The target is a GST N-terminal domain-containing protein from Streptomyces.

Target sequence: MPETTARSSLPCTPRIPCSADTPTPLVRGRIGVDRAGGFYPAPHRYELFLTEGCPESRALLSAVALLGLKGSVYVTTVPERPADAPEAHAALLSAYEATVHPFTGAPAVPALVDRWSGRLVSNHTADILDDLTGPLSEQVS

Starting binder: QGEISDEDLKDVEFLVFDLAKLFGFSPGEAATIIKELKKESNSAESFFERAYRRIRQLARKHPKDDDTKNYKFLLAILRKIKKKLRRRQ

The two are predicted to dock like this:
């Protein structure tokens, strides 16, 4: 299945989509070094939004555990139904709205959010994983 | 000796399975990597070196540039995790 905007979804119950299953726009921000005013690594700055039943979310959760990042990167598991965790859904949606102009559609996970600016850093799983294993692990060690 | 704990080993196996799916391995290919991770070794090869060898073998079966880049990224991620786990022991 190609990653295209033509993917359809079932409309009976709104769900938080896994990014591999949705046409949600990709955001490819990266965690950098601490020289520019961008997304530099810092403990308790970033929040990773995940959902159950998503292989990409499970991979990132395992990486967080193995890298010892549970004490420095916030992890929020969002239920598939937004009504089951409306505050978490609202925070994720706000990050997409602050970053993608215009943002229409459902906010997808996995998503790495910068809590300081409220902006979405990335919803591209491979980039998130690279940043977790690189700059975000270096600041914790 | 300073080996991976049983709990960390389980986490690495889950990570390898999930990353294999993310990077385009079939379920059967992922299972062969997990089988290598569980194999008792009669050589000096470490746990991660056996996984690297299997992943490289699978990469040769998929010569497209995108598939090769995915296997390379998986190898790089596993190397970073190996380094982090060694510091914990």
């Amino acid at each position: 299945m190609p990653e295209t905007t033509a993917r359809s979804s079932l409309p009976c119950t709104p769900r938080i989509p896994c990014s591999a299953d949705t046409p949600t726009p990709l955001v490819r921000g990266r965690i950098g070094v601490d020289r520019a005013g961008g997304f530099y690594p810092a403990p308790h700055r970033y929040e990773l939004f995940l959902t159950e039943g998503c292989p990409e979310s499970r991979a990132l959760l395992s990486a967080v555990a193995l890298l010892g990042l549970k004490g420095s990167v916030y992890v929020t598991t969002v239920p598939e139904r937004p009504a089951d965790a409306p505050e978490a859904h609202a925070a994720l949606l706000s990050a997409y709205e602050a970053t993608v102009h215009p943002f229409t559609g459902a906010p997808a996970v996995p998503a790495l959010v910068d809590r300081w600016s409220g902006r979405l850093v990335s919803n591209h799983t491979a980039d998130i994983l690279d940043d977790l294993t690189g700059p975000l692990s270096e600041q914790v060690s | 000796q300073g080996e991976i704990s049983d709990e960390d080993l389980k986490d690495v196996e889950f990570l390898v399975f999930d990353l294999a799916k993310l990077f385009g391995f079939s379920p059967g290919e992922a299972a062969t990597i997990i089988k290598e991770l569980k194999k008792e070794s009669n050589s000096a090869e470490s746990f991660f070196e056996r996984a690297y060898r299997r992943i490289r073998q699978l990469a040769r079966k998929h010569p497209k540039d995108d598939d090769t880049k995915n296997y390379k990224f998986l190898l790089a991620i596993l190397r970073k995790i190996k380094k982090k786990l060694r510091r914990r022991q």

All structures and binding outcomes described here are computed, and none has been measured.

## Round 1: position 85

Swapping L to M at position 85 reduces predicted binding relative to the starting design, our first incumbent. L85, on binder helix 4, rests against target L66. The variant cannot be placed reliably; perhaps branched leucine fits this hydrophobic spot better than flexible methionine.

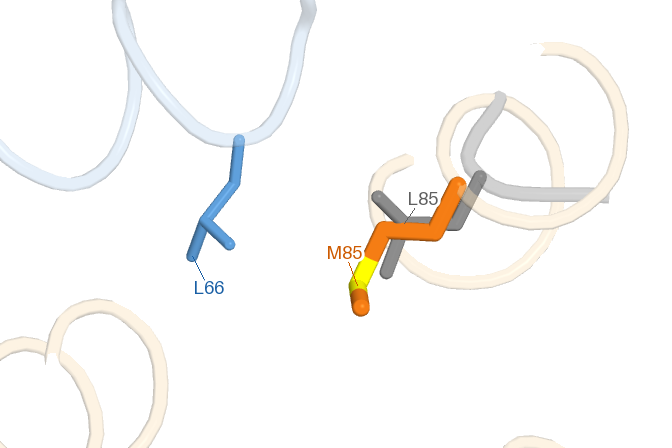
L to M at position 85, with the old side chain gray, the new one orange and target L66 blue. Each close-up shows one of several predicted models, with close polar atoms joined by dashes; the discussion ignores those that don't recur across predictions.

## Round 2: positions 22 and 87

Grafting L to W at position 22 and R to A at position 87 onto the incumbent loosens its predicted grip. L22, on binder helix 1, lies against target E56 and T125, while R87 has no lasting partner. No dependable complex emerges. Tryptophan may be too bulky, but the swaps are not separated.

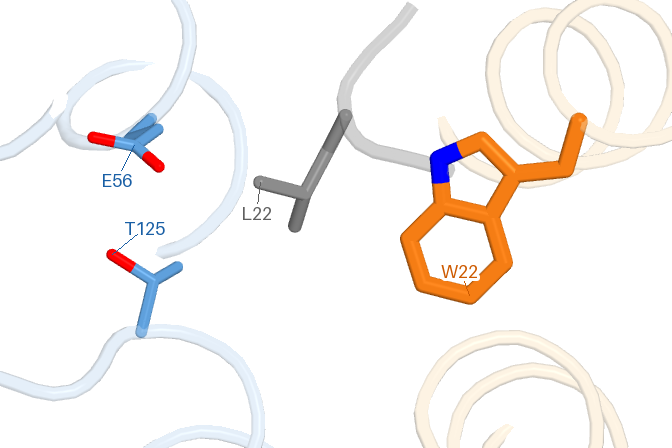
L to W at position 22, overlaid on the earlier pose beside target E56 and T125.

## Round 3: positions 18 and 81

Together, D to F at position 18 and I to V at position 81 seem unfavorable to modelled binding. Binder D18 forms a salt bridge with target R58, and binder I81 meets target L66 and L67. Losing either the charge or the hydrophobic bulk could explain the variant's uncertain placement.

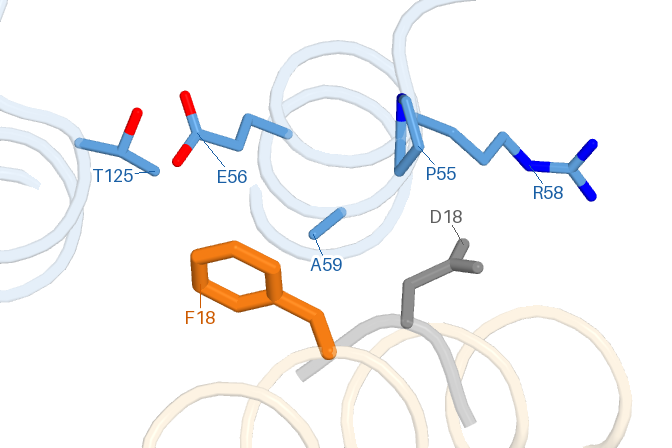
D to F at position 18, near target P55, R58 and A59.

## Round 4: positions 8 and 22

The variant with D to V at position 8 and L to T at position 22 lowers predicted binding. Binder D8 only grazes target L66, whereas shortening binder L22 may withdraw contact from target E56 and T125. With no settled pose, neither swap can be singled out.

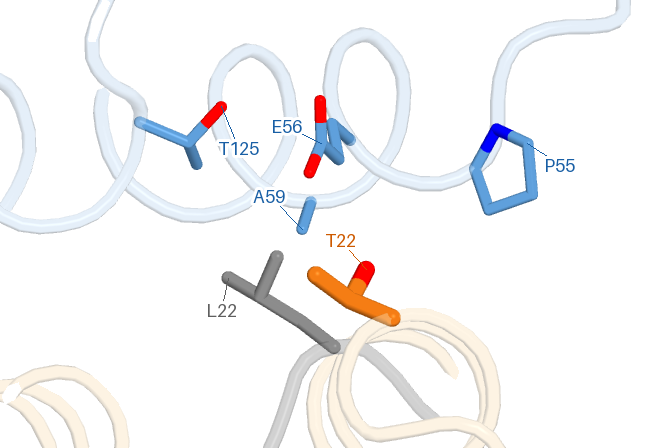
L to T at position 22, near target E56 and T125.

## Round 5: position 88

Putting R to Y at position 88 into the incumbent weakens its computed hold. The arginine donates a hydrogen bond to the backbone of target L66. Rigid, uncharged tyrosine is plausibly a poor substitute, although its own contacts remain unresolved.

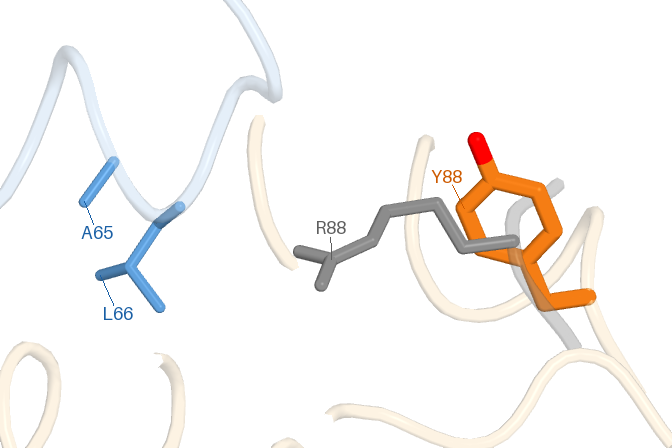
R to Y at position 88, beside target A65 and L66.

## Round 6: position 18

In the model, D to L at position 18 appears unfavorable to binding. Leucine might cover target R58 and A59 as aspartate does, but it cannot form the salt bridge, and no clear pose results. This lone swap suggests that the charge matters.

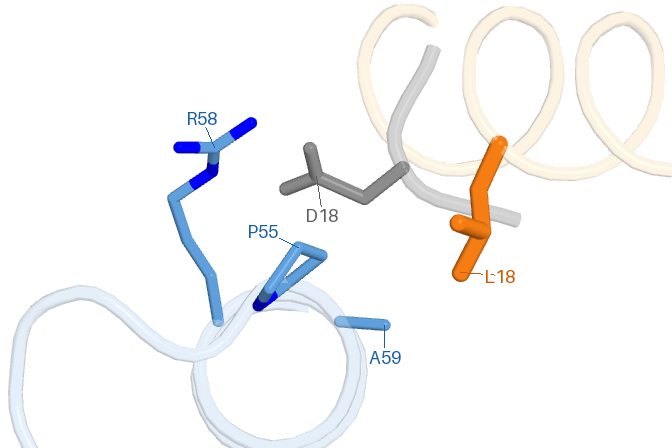
D to L at position 18, overlaid on the earlier pose near target P55, R58 and A59.

## Round 7: position 11

The predicted effect of D to V at position 11 is weaker binding. Binder D11 leans on target L66, a seemingly good partner for valine, yet the variant finds no reliable placement. Valine's low helix propensity or the lost polarity may be responsible.

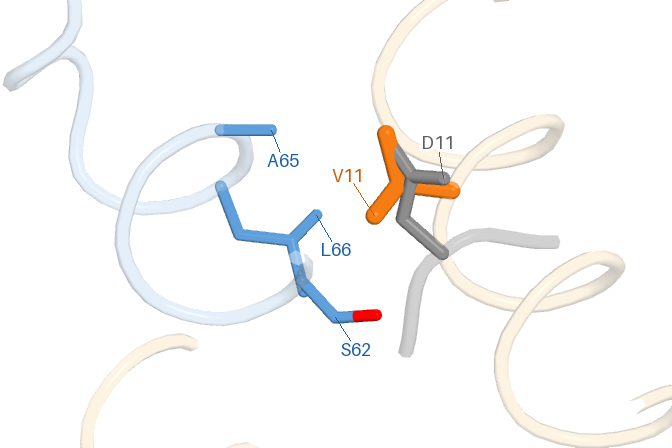
D to V at position 11, near target S62, A65 and L66.

## Round 8: position 22

Introducing L to S at position 22 loosens the incumbent's modelled grip. Small, polar serine probably cannot fill the space leucine occupies against target E56 and T125, though the new complex is too uncertain to show this.

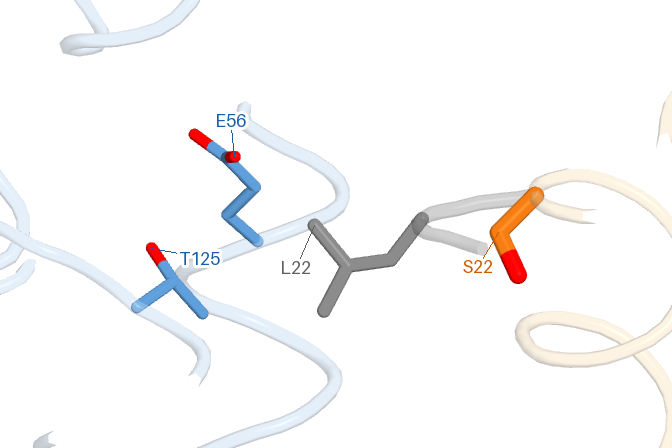
L to S at position 22, overlaid on the earlier pose beside target E56 and T125.

## Round 9: position 8

Placed in the incumbent, D to W at position 8 looks unfavorable to predicted binding. A large ring could in principle extend aspartate's glancing contact with target L66, but no convincing complex forms. The starting design remains the incumbent.

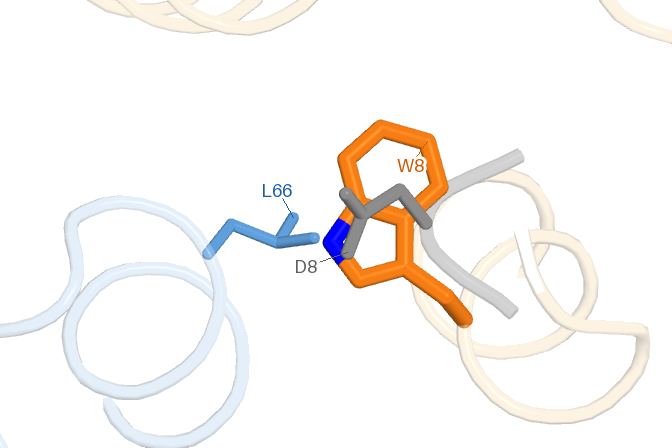
D to W at position 8, beside target L66.

## Round 10: positions 11 and 76

Combining D to Q at position 11 with A to K at position 76 improves predicted binding. The longer glutamine keeps contact with target L66 and also reaches A65. Binder K76 forms a salt bridge with target D130, where alanine had no stable partner. Either swap could supply the gain, and both enter the new incumbent.

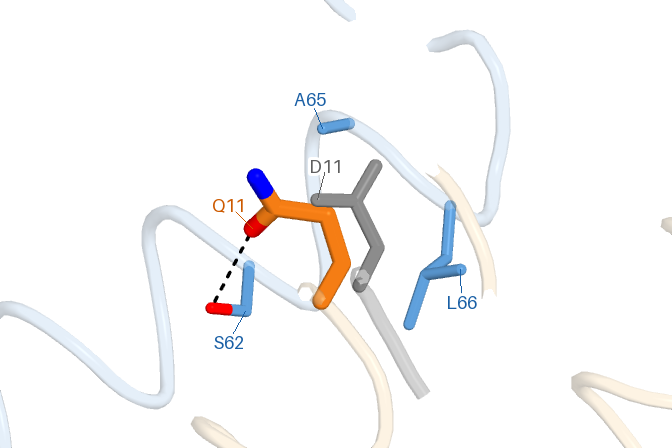
D to Q at position 11, near target S62, A65 and L66.

## Round 11: position 84

Grafting K to A at position 84 onto the incumbent greatly tightens its predicted grip. Lysine lies against target L67, which alanine only brushes. Meanwhile, binder L15 gains contact with target A63, and binder F23 with target L129. Removing a long, charged side chain from a hydrophobic patch may let the whole binder seat better. A84 is carried forward.

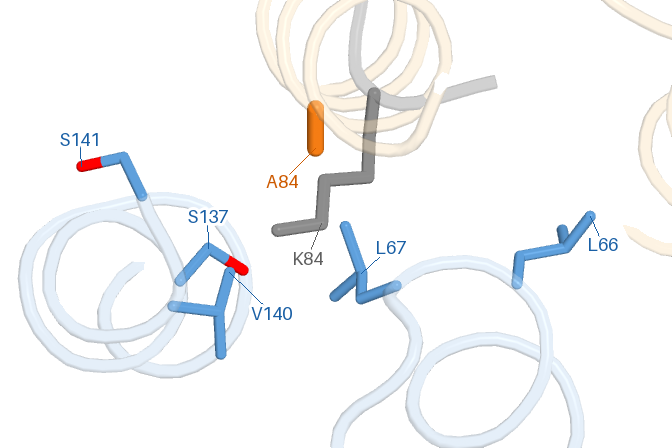
K to A at position 84, near target L66, L67 and S137.

## Round 12: position 88

It seems that R to K at position 88 is unfavorable to computed binding. Arginine hydrogen-bonds to the backbone of target L66 and lies along L67 and G68; lysine merely skims A65 and L66. The contacts just gained by binder L15 and F23 disappear, although others form. Positive charge alone is apparently insufficient, and R88 stays.

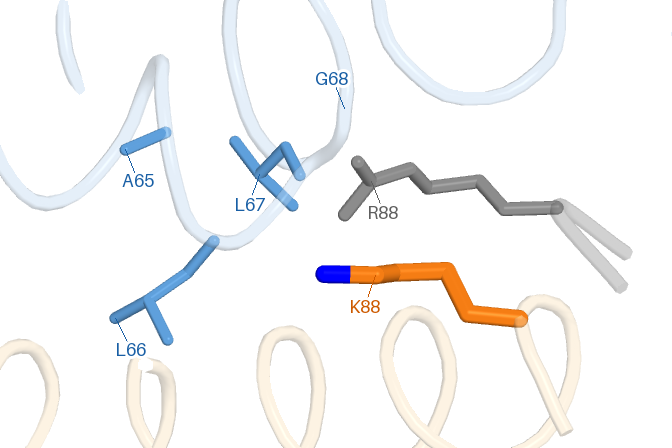
R to K at position 88, beside target A65 through G68.

## Round 13: positions 77 and 87

Pairing I to T at position 77 with R to A at position 87 reduces predicted binding. The smaller, more polar threonine retains target L129 but loses T133. Alanine gives up the hydrogen bond that binder R87 now makes to the backbone of target S137. Either loss could matter, and neither swap is kept.

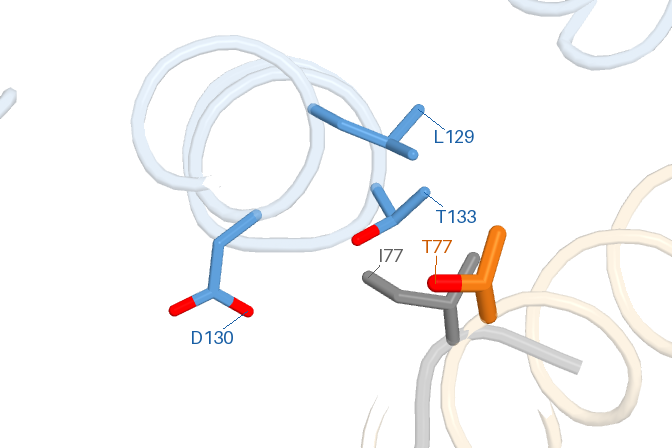
I to T at position 77, near target L129, D130 and T133.

## Round 14: position 15

Adding L to W at position 15 sharply weakens the incumbent's modelled hold. Leucine sits against target A59 and A63, whose small side chains allow a close approach. Tryptophan probably lacks room there, and the variant has no trustworthy pose.

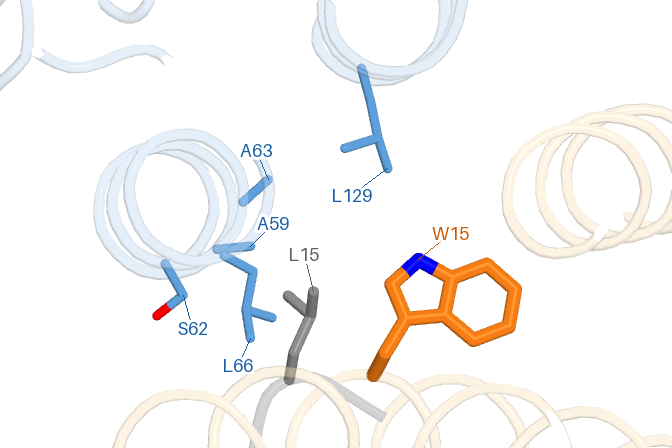
L to W at position 15, overlaid on the earlier pose near target A59, A63 and L66.

## Round 15: position 73

In the model, F to L at position 73 appears favorable to binding. Both side chains touch target A126 and D130, so the smaller leucine may help by letting its neighbors settle. Binder L22, K76 and I81 gain contact with target T125, T133 and L67, respectively. The variant becomes the incumbent despite losing the salt bridge from binder K80 to target D130 and the hydrogen bond from binder R88.

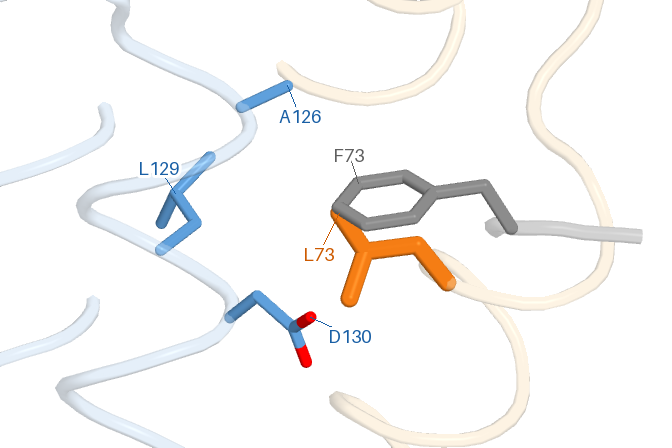
F to L at position 73, near target A126, L129 and D130.

## Round 16: positions 22 and 23

The variant with L to V at position 22 and F to W at position 23 greatly reduces predicted binding. Valine trades target T125 for P55, while tryptophan keeps target L129 but loses A126. Binder L15 also parts from target A63 and L66. Both swaps preserve hydrophobicity, which points to shape, though their effects cannot be separated.

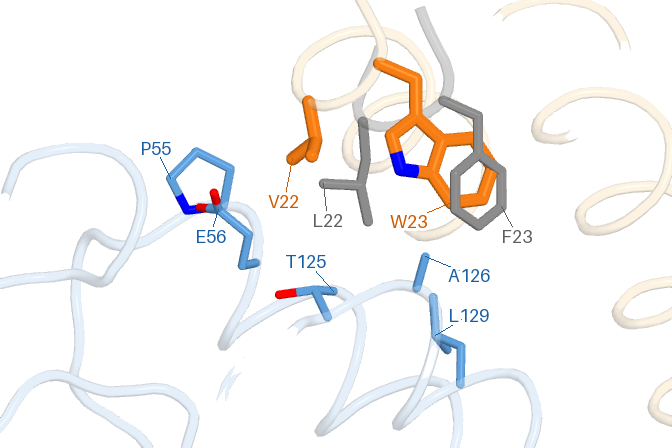
L to V at position 22 and F to W at position 23, near target P55, E56, T125, A126 and L129.

## Round 17: positions 14 and 18

Grafting F to E at position 14 and D to L at position 18 onto the incumbent loosens its computed grip. Binder position 14, previously unengaged, takes over the salt bridge to target R58, and the new leucine covers target R58 and A59. Binder L19, however, loses target L129. Relocating the acid apparently does not make up for replacing D18.

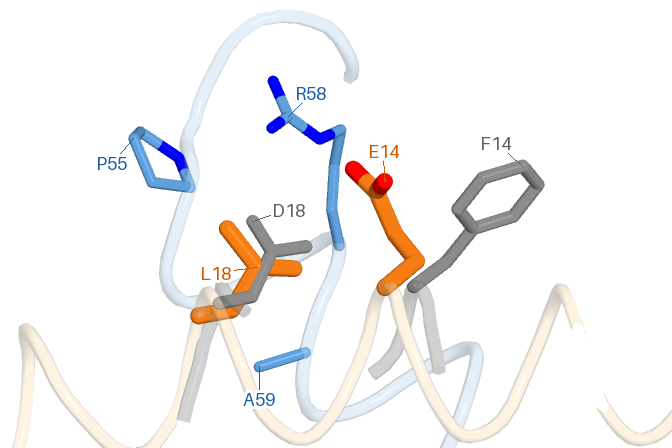
F to E at position 14 and D to L at position 18, near target P55, R58 and A59.

## Round 18: position 8

Placed in the incumbent, D to T at position 8 looks strongly unfavorable to predicted binding. Threonine presses against target A65 and L66, where aspartate hardly reaches L66, but the binder adopts a different pose. The local contacts do not explain the loss.

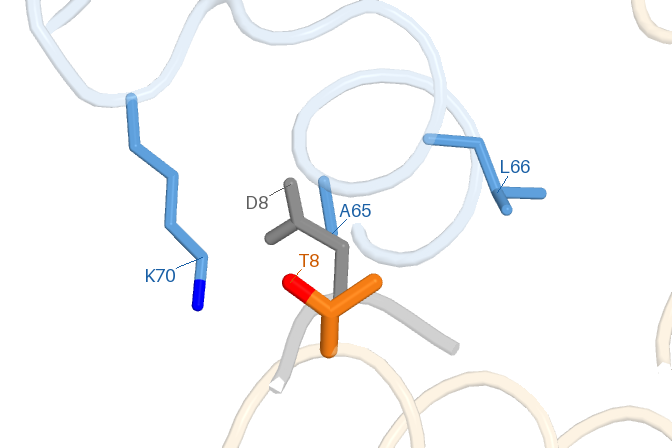
D to T at position 8, with the old binder overlaid on the new pose near target A65, L66 and K70.

## Round 19: position 80

Swapping K to R at position 80 does essentially nothing to predicted binding. Lysine touches target L67 and T133; arginine forms a salt bridge with target D130 and hydrogen bonds to its backbone and to T133. Binder K76 and I77 lose target T133, however, and binder L15 loses target L66, which may cancel the benefit. The incumbent keeps K80.

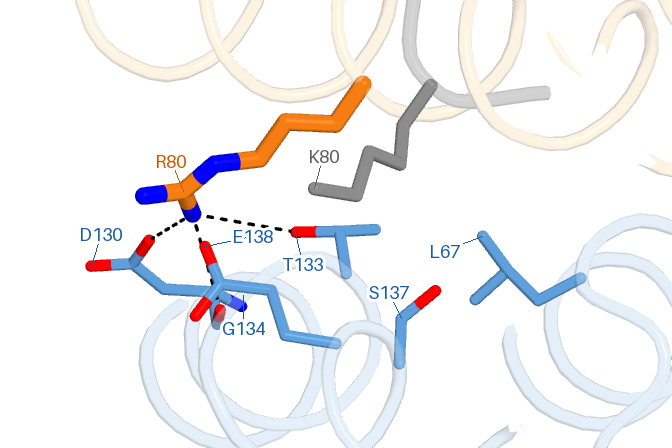
K to R at position 80, near target L67, D130, T133 and G134.

## What the target favors

The best design is the incumbent from round 15, predicted to bind far better than the start and modelled with a confident interface. It carries D to Q at position 11, F to L at position 73, A to K at position 76 and K to A at position 84.

Final binder: QGEISDEDLKQVEFLVFDLAKLFGFSPGEAATIIKELKKESNSAESFFERAYRRIRQLARKHPKDDDTKNYKLLLKILRKIKKALRRRQ

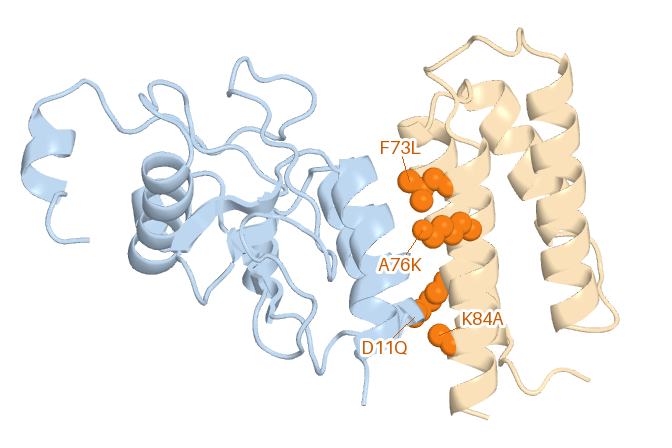
The final complex, with the target pale blue, the binder pale orange and side chains that differ from the start as orange spheres.

The predictions favor a closely fitted hydrophobic face built from binder helices 1 and 4. Binder V12, L15, I81, A84 and L85 cover the target helix bearing A59, A63, L66 and L67. Binder L19, L22, F23, L73 and I77 meet the target stretch from T125 to T133. Single swaps support leucine at positions 15, 22, 73 and 85, and small alanine over lysine at 84.

Around that face, the favored binder has an acid at 18 for target R58, lysine at 76 for target D130 and glutamine at 11 beside target L66, the last two tested only together. Binder D8 and R88 also fare better than their replacements, although neither holds a firm contact in the final complex.

The predictions discourage tryptophan at 15, serine at 22, valine at 11 and hydrophobic replacements for the acid at 18. They also give little reward to a new local contact that comes at the cost of packing elsewhere.